# Refining a minibinder against integration host factor subunit alpha

The surface that this binder covers on integration host factor subunit alpha, from Alphaproteobacteria, runs from the end of one helix, through a short loop and along a second helix, to a strand and the loop beyond it. It offers nonpolar side chains, several charges and exposed backbone groups.

Target sequence: MTKSETMPASGEFGLSAAEHSADAPTEAASRTVTRVDLSEAVYRCVGLSRRESAILVQAVLDELASALTGGDTVKLSSFGRFIVRDKPERVGRNPKTGIAVPITQRRVMSFKPSSVLKARINGQAAADEDA

Starting minibinder, 90 residues: GEIKEFKKFLKKFFKKYGLTKKQKNLLRAYLRLMEIAEKNPEEAKIFLRVAEILGKIIVKRFPKGSKPAREIKRAMRKLENYIRRLIRRQ

A model of the two together, with the target as the first chain:
Amino acid sequence: MTKSETMPASGEFGLSAAEHSADAPTEAASRTVTRVDLSEAVYRCVGLSRRESAILVQAVLDELASALTGGDTVKLSSFGRFIVRDKPERVGRNPKTGIAVPITQRRVMSFKPSSVLKARINGQAAADEDA
Amino acid sequence: GEIKEFKKFLKKFFKKYGLTKKQKNLLRAYLRLMEIAEKNPEEAKIFLRVAEILGKIIVKRFPKGSKPAREIKRAMRKLENYIRRLIRRQ
């Protein structure tokens, strides 16, 4: 039987090999959108320099952070809401010792997408957005 | 209203000064941000802040202290103050 000195050029219509990865789901193509990607989009759409675009994107993020650290809700129509909550002090237990320890009060943040955004994520038309 | 007056100002401004396509596009983007802010006053704070920053960038594209720089700066200030008043009514 053969040895592989003849490699299957893709061979062999590598019958199998071809179908495997060629069909790799598009989900494998998902990527992380970064601040740089947002800046590039501004650059392409608005006509700012790349540096100016980055400054503007950073300013948006800074304004969001400022509002949230101040405890405010940030609402963006057709996108969603960022909500900050205070978690009260409570008692937990050290998992190693079983001894009660205090868990200090803290703030947590969550994001709630709008119905429009949820529909878009699922590939549906955003028919009637109530603003 | 104030948005319509700014649009009229921009029309005359574009004719009066030979602006590049990039300058015109930046001013159109500024206007769009202010329109969004006016339409959505309860969430307009971010759009106004972005528009203010964009406005400063736009002004820098004109010679410092020039007549067009002063005119556009003045028009922007009026519109921004109007939007701030709308936000405060929330």
């Amino acid at each position: 039987m053969t040895k592989s000195e003849t490699m299957p050029a893709s061979g062999e219509f590598g019958l199998s090999a071809a179908e495997h990865s060629a069909d790799a789901p598009t989900e494998a193509a998902s990527r992380t959108v970064t601040r740089v990607d947002l800046s590039e989009a501004v650059y392409r759409c608005v006509g700012l320099s790349r540096r100016e675009s980055a400054i503007l994107v950073q300013a948006v993020l800074d304004e969001l952070a400022s509002a949230l650290t101040g405890g405010d809700t940030v609402k963006l129509s057709s996108f969603g809401r960022f909500i900050v909550r205070d978690k009260p002090e409570r008692v937990g237990r050290n998992p190693k010792t079983g001894i009660a320890v205090p868990i200090t009060q803290r703030r947590v943040m969550s994001f709630k997408p709008s119905s429009v955004l949820k529909a878009r994520i699922n590939g549906q038309a955003a028919a009637d957005e109530d603003a | 209203g104030e948005i319509k007056e700014f649009k009229k100002f921009l029309k005359k401004f574009f004719k009066k000064y030979g602006l590049t396509k990039k300058q015109k596009n930046l001013l159109r983007a500024y206007l769009r941000l202010m329109e969004i802010a006016e339409k959505n006053p309860e969430e307009a704070k971010i759009f106004l802040r972005v528009a203010e920053i964009l406005g400063k960038i736009i002004v820098k594209r004109f010679p410092k202290g020039s007549k067009p720089a002063r005119e556009i700066k003045r028009a922007m200030r009026k519109l921004e103050n109007y939007i701030r008043r709308l936000i405060r009514r929330q």

At the start, the binder's second helix meets the loop at target Leu48, while its third helix follows the target from Glu52 to Leu64 and also reaches target Lys75, Leu76 and Ser77. All structures here are modeled, so every effect on binding is a prediction, not a measurement. Each variant is built on the best design so far, called the reference, and compared with it.

## 1. Asn25→Lys/Ile57→Met

Set against the starting design, Asn25→Lys/Ile57→Met is predicted to bind far better. In the binder's third helix, Ile57 touches only target Glu52, whereas the longer, flexible methionine also reaches target Leu48, Ile55 and Leu56. In the second helix, Lys25 settles against target Val46, which asparagine only grazes.

The added packing may outweigh the loss of binder Glu42's salt bridge to target Lys75 and binder Val50's contact with target Val60. Neither replacement can be credited alone, and both carry forward.

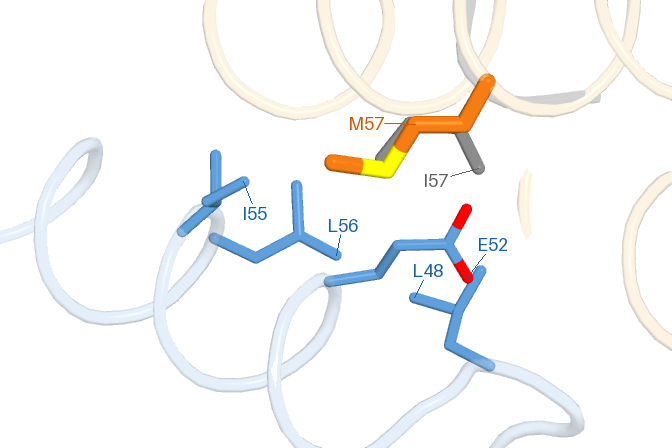
Ile57→Met, with the old side chain in gray, the new one in orange, and target Leu48, Glu52, Ile55 and Leu56 in blue. These views use one predicted model apiece and draw its polar contacts as dashes; the text goes by what most predictions agree on, which may be fewer bonds.

## 2. Ile53→Tyr/Met57→Ala

For predicted binding, Ile53→Tyr/Met57→Ala is detrimental. Tyrosine keeps isoleucine's contact with target Leu56, adds target Ile55 and hydrogen-bonds to the backbone of target Glu52. Alanine, one helical turn away, gives up nearly all of methionine's packing, which probably costs more than the ring supplies. The reference stands.

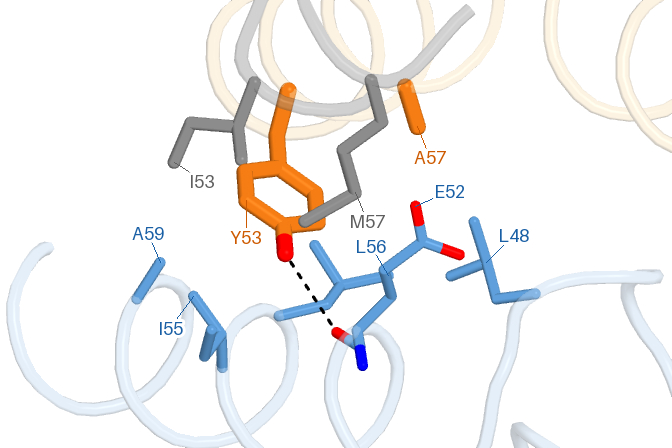
Ile53→Tyr/Met57→Ala beside target Leu48, Glu52, Ile55 and Leu56.

## 3. Glu43→Ile

By the model's reckoning, Glu43→Ile makes a far weaker binder than the reference. Glu43, early in the binder's third helix, lies against target Lys75, Leu76 and Ser77 and hydrogen-bonds to both the backbone and the side chain of that serine. Isoleucine retains only the leucine contact. Its side chain cannot form hydrogen bonds, the likely reason for the drop, so glutamate stays.

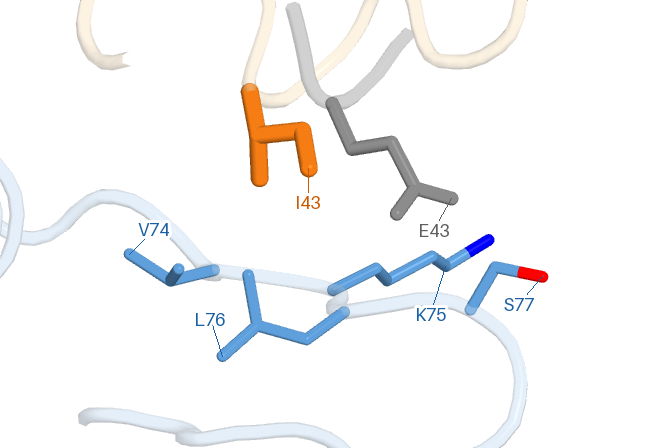
Glu43→Ile facing target Val74, Lys75, Leu76 and Ser77.

## 4. Glu42→Gln/Leu54→Val

Introduce Glu42→Gln/Leu54→Val and you get a steep decline in predicted binding. In the third helix, glutamine loses glutamate's faint contact with target Lys75, and the shorter valine rests on target Leu56 instead of Leu48. Binder Lys25 also leaves target Val46, although binder Lys22 gains a hydrogen bond to the backbone of target Gly47. Looser packing around the target loop may be responsible. Neither replacement is kept.

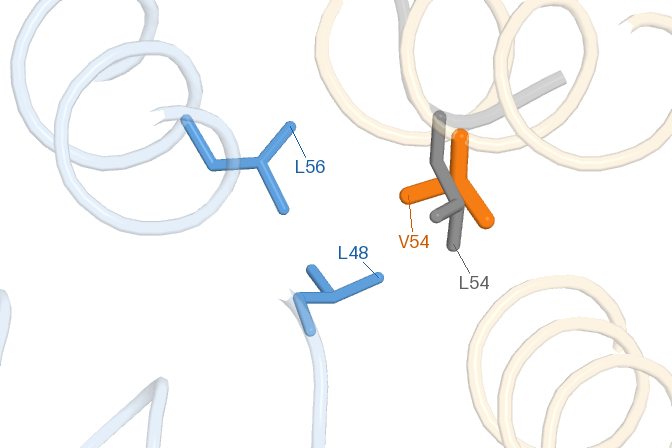
Leu54→Val near target Leu48 and Leu56.

## 5. Glu43→Ser

The model's verdict on Glu43→Ser is impaired binding. Serine makes a hydrogen bond to the backbone of target Lys75, but glutamate's packing and its bonds to target Ser77 disappear. Polarity alone seems insufficient here, perhaps because serine lacks the reach. The reference is unchanged.

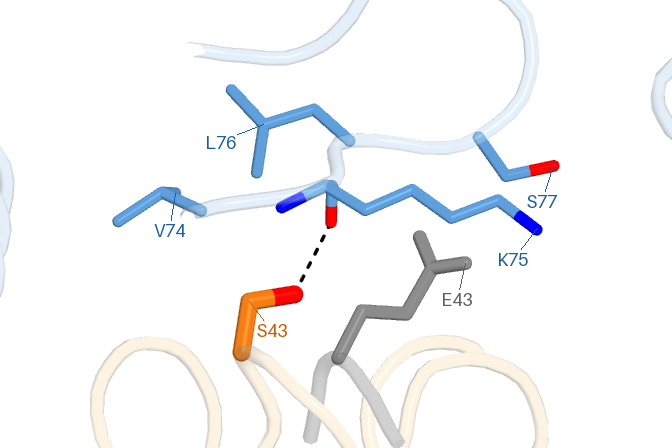
Glu43→Ser alongside target Val74 through Ser77.

## 6. Leu26→Gln

Compared with the reference, Leu26→Gln is predicted to bind better. Like leucine, this second-helix glutamine nestles against target Val46 and Leu48, and it adds a hydrogen bond to the backbone of target Gly47. Nearby, binder Lys25 gains a bond to the backbone of target Arg44 and contact with target Cys45, while binder Ala29 meets target Val46.

A polar tip on a nonpolar stem appears to suit a loop that exposes both backbone and hydrophobic side chains. This variant becomes the reference.

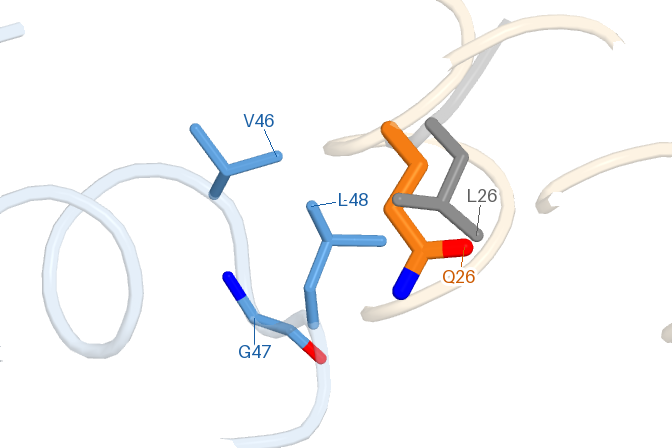
Leu26→Gln at target Val46, Gly47 and Leu48.

## 7. Leu54→Ile/Met57→His

For modeled binding, Leu54→Ile/Met57→His is severely detrimental. In the reference, both original side chains rest on target Leu48 and Leu56. The variant cannot be placed reliably on the target, so its contacts are unknown. Isoleucine's branch near the backbone or histidine's polar ring could fit this hydrophobic patch poorly. Both are discarded.

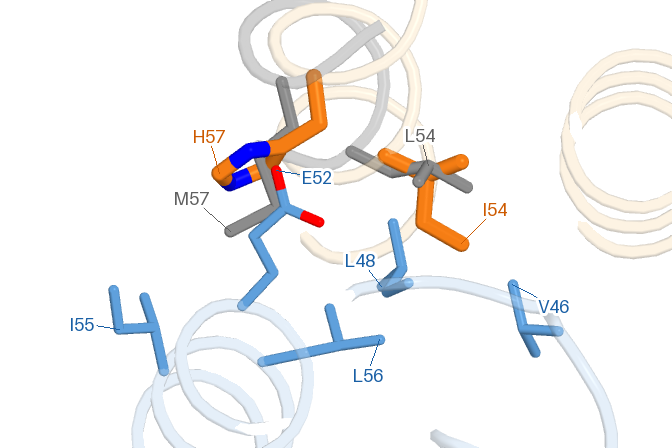
Leu54→Ile/Met57→His with target Leu48, Glu52, Ile55 and Leu56.

## 8. Gln26→Thr/Ala29→Leu

The model rates Gln26→Thr/Ala29→Leu a weaker binder than the reference. Threonine preserves the backbone bond to target Gly47 but loses target Val46, which leucine touches as alanine did. Binder Lys25 lets go of target Arg44 and Cys45, and binder Met57 leaves target Leu48. New contacts from binder Lys22 and Arg61 to target Gly47 apparently do not compensate, and the reference holds.

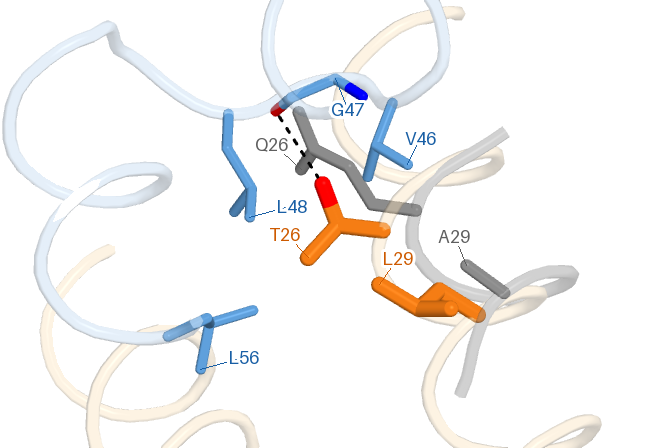
Gln26→Thr/Ala29→Leu near target Val46, Gly47, Leu48 and Leu56.

## 9. Gln26→Tyr/Val50→Met

Make the replacements Gln26→Tyr/Val50→Met and expected binding falls sharply. The original glutamine bonds to the target loop, and the valine, in the third helix, touches target Val60. Both newcomers are larger and might crowd the interface, but no dependable arrangement of the complex emerges to show this. Neither is retained.

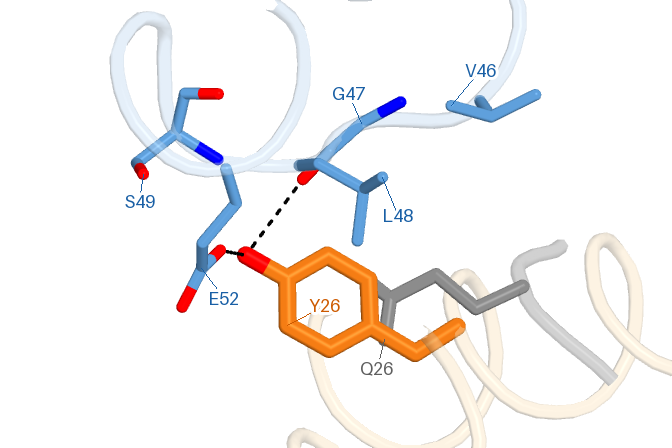
Gln26→Tyr beside target Val46, Gly47, Leu48 and Ser49.

## 10. Glu43→Tyr/Met57→Gln

For Glu43→Tyr/Met57→Gln, the model reports greatly impaired binding. The binder's position is too uncertain to read new contacts. Plausibly the pair disturbs two separate sites, the hydrogen bonds to target Ser77 and the nonpolar packing around target Leu56. The reference remains.

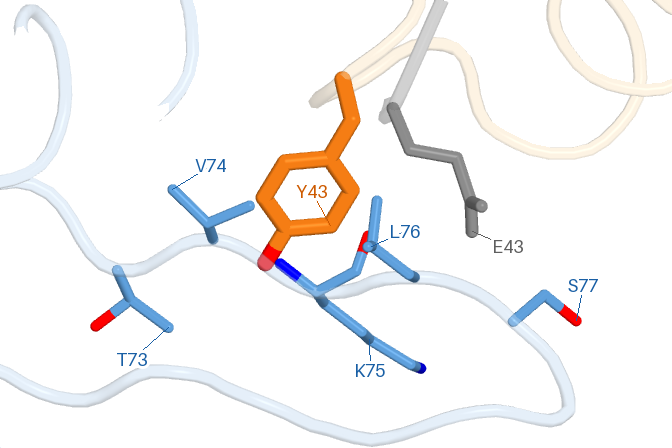
Glu43→Tyr with target Thr73 through Ser77.

## 11. Arg49→Asp/Leu54→Ile

Weighed against the reference, Arg49→Asp/Leu54→Ile has far worse predicted binding, again without a trustworthy complex. Binder Arg49 lies against target Glu63, so aspartate could bring like charges together. Isoleucine might also upset leucine's fit on target Leu48 and Leu56. The effects cannot be separated, and both replacements are dropped.

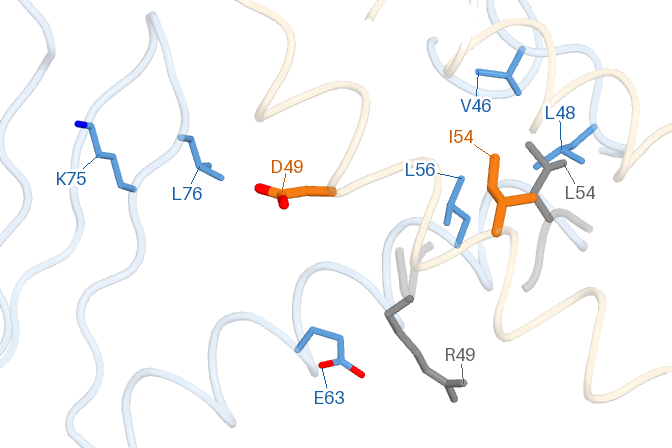
Arg49→Asp/Leu54→Ile with target Leu48, Leu56 and Glu63.

## 12. Gln26→Leu/Arg61→Lys

Gln26→Leu/Arg61→Lys is detrimental to computed binding. Lysine maintains arginine's salt bridge from the third helix to target Glu52. Leucine covers target Val46 through Leu48 but cannot bond to their backbone, while binder Lys25 loses its bond to target Arg44 and binder Ala29 leaves target Val46. These losses suggest, without isolating it, that position 26 is the cause. The reference stands.

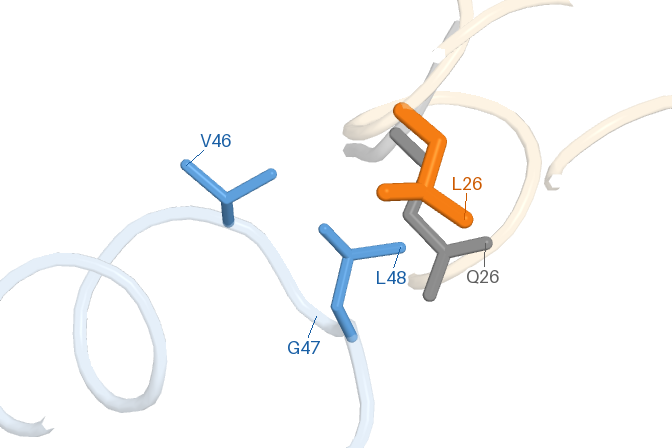
Gln26→Leu facing target Val46, Gly47 and Leu48.

## 13. Lys22→Met/Gln26→Phe

By the model's estimate, Lys22→Met/Gln26→Phe binds much more weakly than the reference. Methionine, in the second helix, contacts target Gly47 more fully than lysine does, and phenylalanine lies across target Val46 through Leu48. Glutamine's hydrogen bond is gone, however, and binder Lys25 shifts its backbone bond from target Arg44 to Cys45. Nonpolar bulk seems a poor substitute here, and neither replacement is kept.

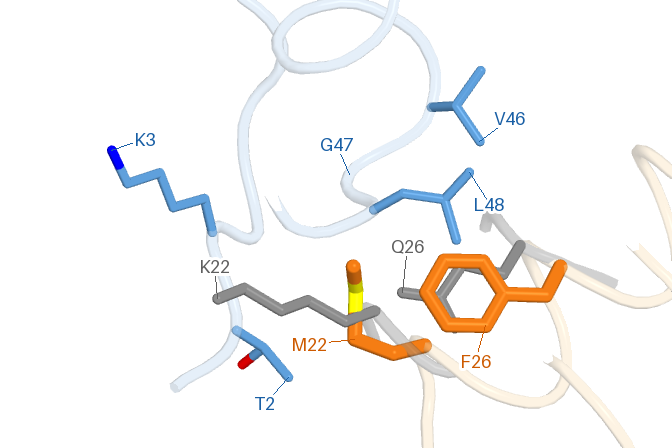
Lys22→Met/Gln26→Phe around target Val46, Gly47 and Leu48.

## 14. Lys25→Asn/Glu43→Val

Introduce Lys25→Asn/Glu43→Val and the result is a large loss of predicted binding. Asparagine only brushes target Cys45 and Val46 and lacks lysine's bond to target Arg44. Valine, like isoleucine earlier, touches target Leu76 without bonding to target Ser77. Both ends of the interface appear to loosen, so the reference is retained.

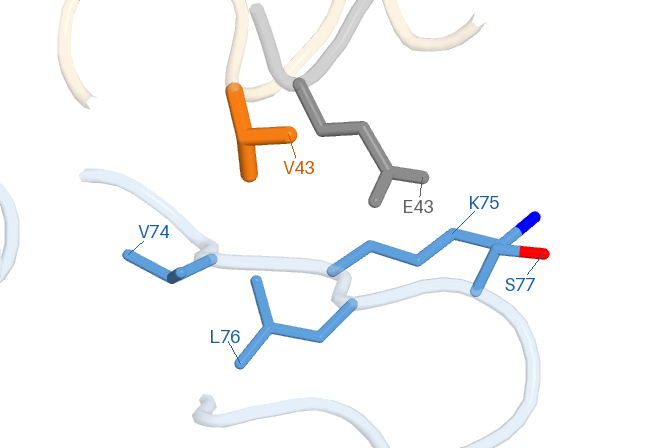
Glu43→Val next to target Val74 through Ser77.

## 15. Asn40→Asp/Val50→Pro

The model's output for Asn40→Asp/Val50→Pro is improved binding. Asn40, in a binder loop, hardly reaches target Ser77, whereas the negatively charged aspartate forms a salt bridge with target Lys75. Proline extends valine's contact with target Val60 to target Ala59 and Glu63. Binder Ile46 also gains target Val74, while binder Glu43 comes off target Lys75.

Proline often strains a helix, but its compact ring may sit well where the two helices meet. Either replacement could supply the gain, and both enter the reference.

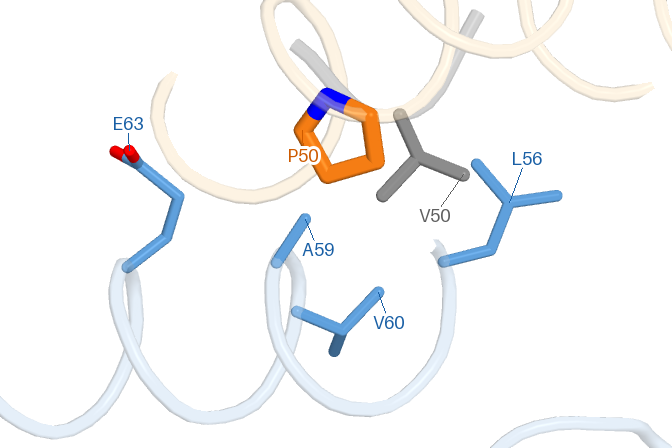
Val50→Pro opposite target Leu56, Ala59, Val60 and Glu63.

## 16. Lys22→Arg

Against the new reference, Lys22→Arg is judged about equivalent in predicted binding. Lysine only skims target Val46 and Gly47, while arginine rests on that glycine and hydrogen-bonds to its backbone. The contacts do not explain why this brings no clear gain. Lysine stays.

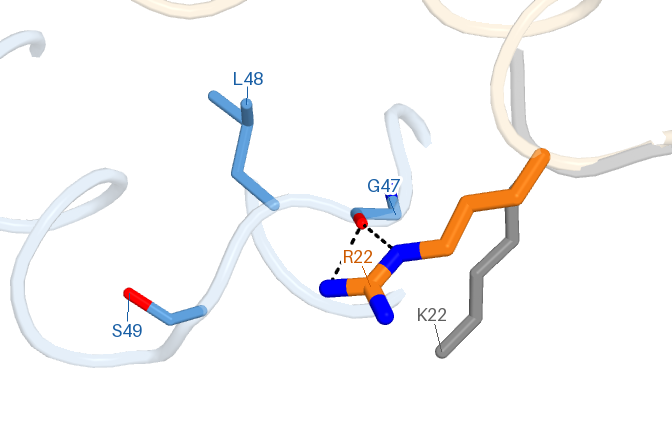
Lys22→Arg near target Gly47, Leu48 and Ser49.

## 17. Ile53→Leu

For modeled binding, Ile53→Leu is essentially neutral. Isoleucine sits against target Leu56, and leucine makes only glancing contact with target Leu56 and Ala59. Binder Leu54 and Met57 may cover that patch well enough to absorb the difference. The reference keeps isoleucine.

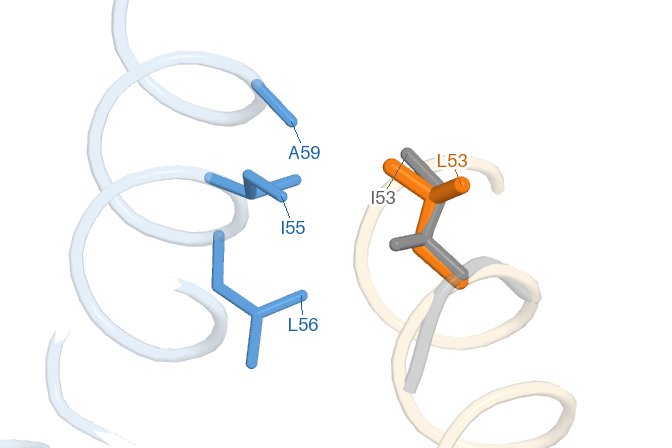
Ile53→Leu beside target Ile55, Leu56 and Ala59.

## 18. Glu43→Asn/Pro50→Val

As the model sees it, Glu43→Asn/Pro50→Val is a far weaker binder than the reference. Asparagine touches target Lys75 but misses the bonds to target Ser77. Valine keeps target Val60 and trades target Ala59 and Glu63 for Leu56, with which binder Leu54 and Met57 lose contact. A new salt bridge from binder Arg49 to target Glu63 seems unable to offset these losses. The variant is set aside.

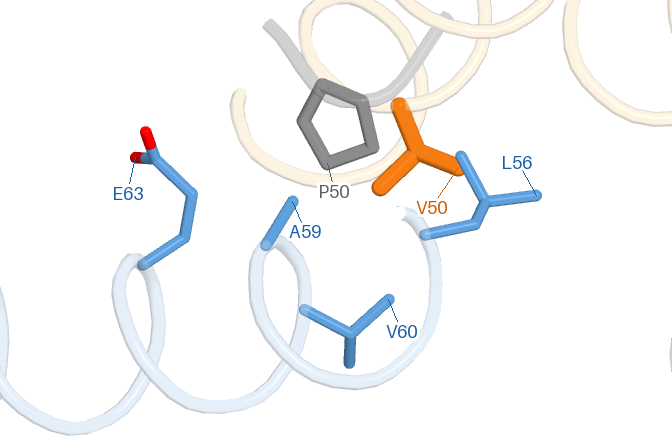
Pro50→Val with target Leu56, Ala59, Val60 and Glu63.

## 19. Glu42→Asp

Introduce Glu42→Asp and you get no appreciable shift in predicted binding. Neither side chain holds a lasting contact with the target, and the charge is conserved, which probably explains the tolerance. Binder Phe47 gains contact with target Val60, but the reference is unchanged.

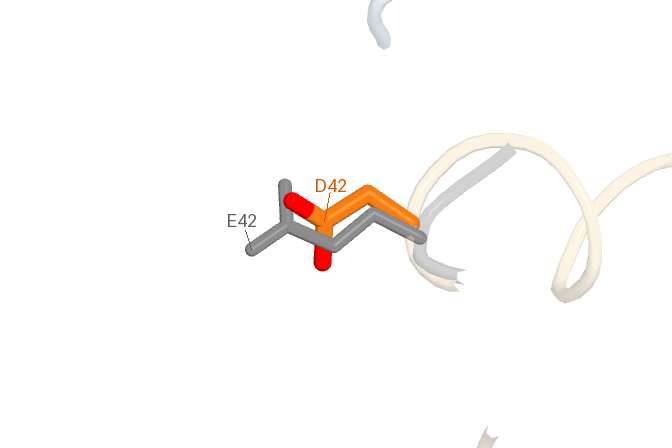
Glu42→Asp, with no target residue close enough to be drawn.

## The final design and what the target favors

The best design is variant 15, which carries Asn25→Lys/Leu26→Gln/Asn40→Asp/Val50→Pro/Ile57→Met relative to the start. It is predicted to bind far better than the starting design, and its interface is modeled with confidence.

Final sequence: GEIKEFKKFLKKFFKKYGLTKKQKKQLRAYLRLMEIAEKDPEEAKIFLRPAEILGKMIVKRFPKGSKPAREIKRAMRKLENYIRRLIRRQ

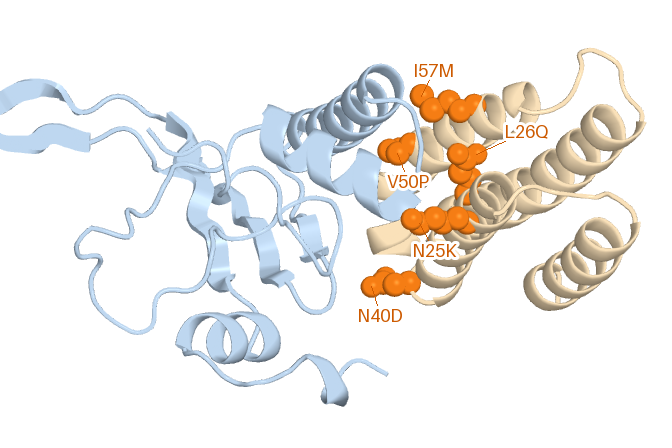
The whole final complex, with the target in pale blue, the binder in pale orange and the side chains that differ from the start as orange spheres.

The predictions favor a nonpolar center with hydrogen bonds at both ends. In the center, binder Leu54 and the flexible Met57 cover target Leu48 and Leu56, supported by isoleucine or leucine at position 53. Binder Ile46 and the compact Pro50 continue along the target helix, and binder Arg61 pairs with target Glu52.

At one end, the favored side chains are long with polar tips: binder Lys25 and Gln26 lie against target Val46 while bonding to the neighboring backbone. At the other they are acidic, with binder Glu43 bonding to target Ser77 and binder Asp40 pairing with target Lys75. Single replacements support Gln26 and Glu43 directly, whereas the evidence for positions 25, 40, 50, 54 and 57 comes from pairs.

The predictions argue most clearly against replacing binder Glu43. More tentatively, they disfavor aromatic rings at binder position 26, a negative charge at 49, valine or isoleucine at 54, and small or polar side chains at 57.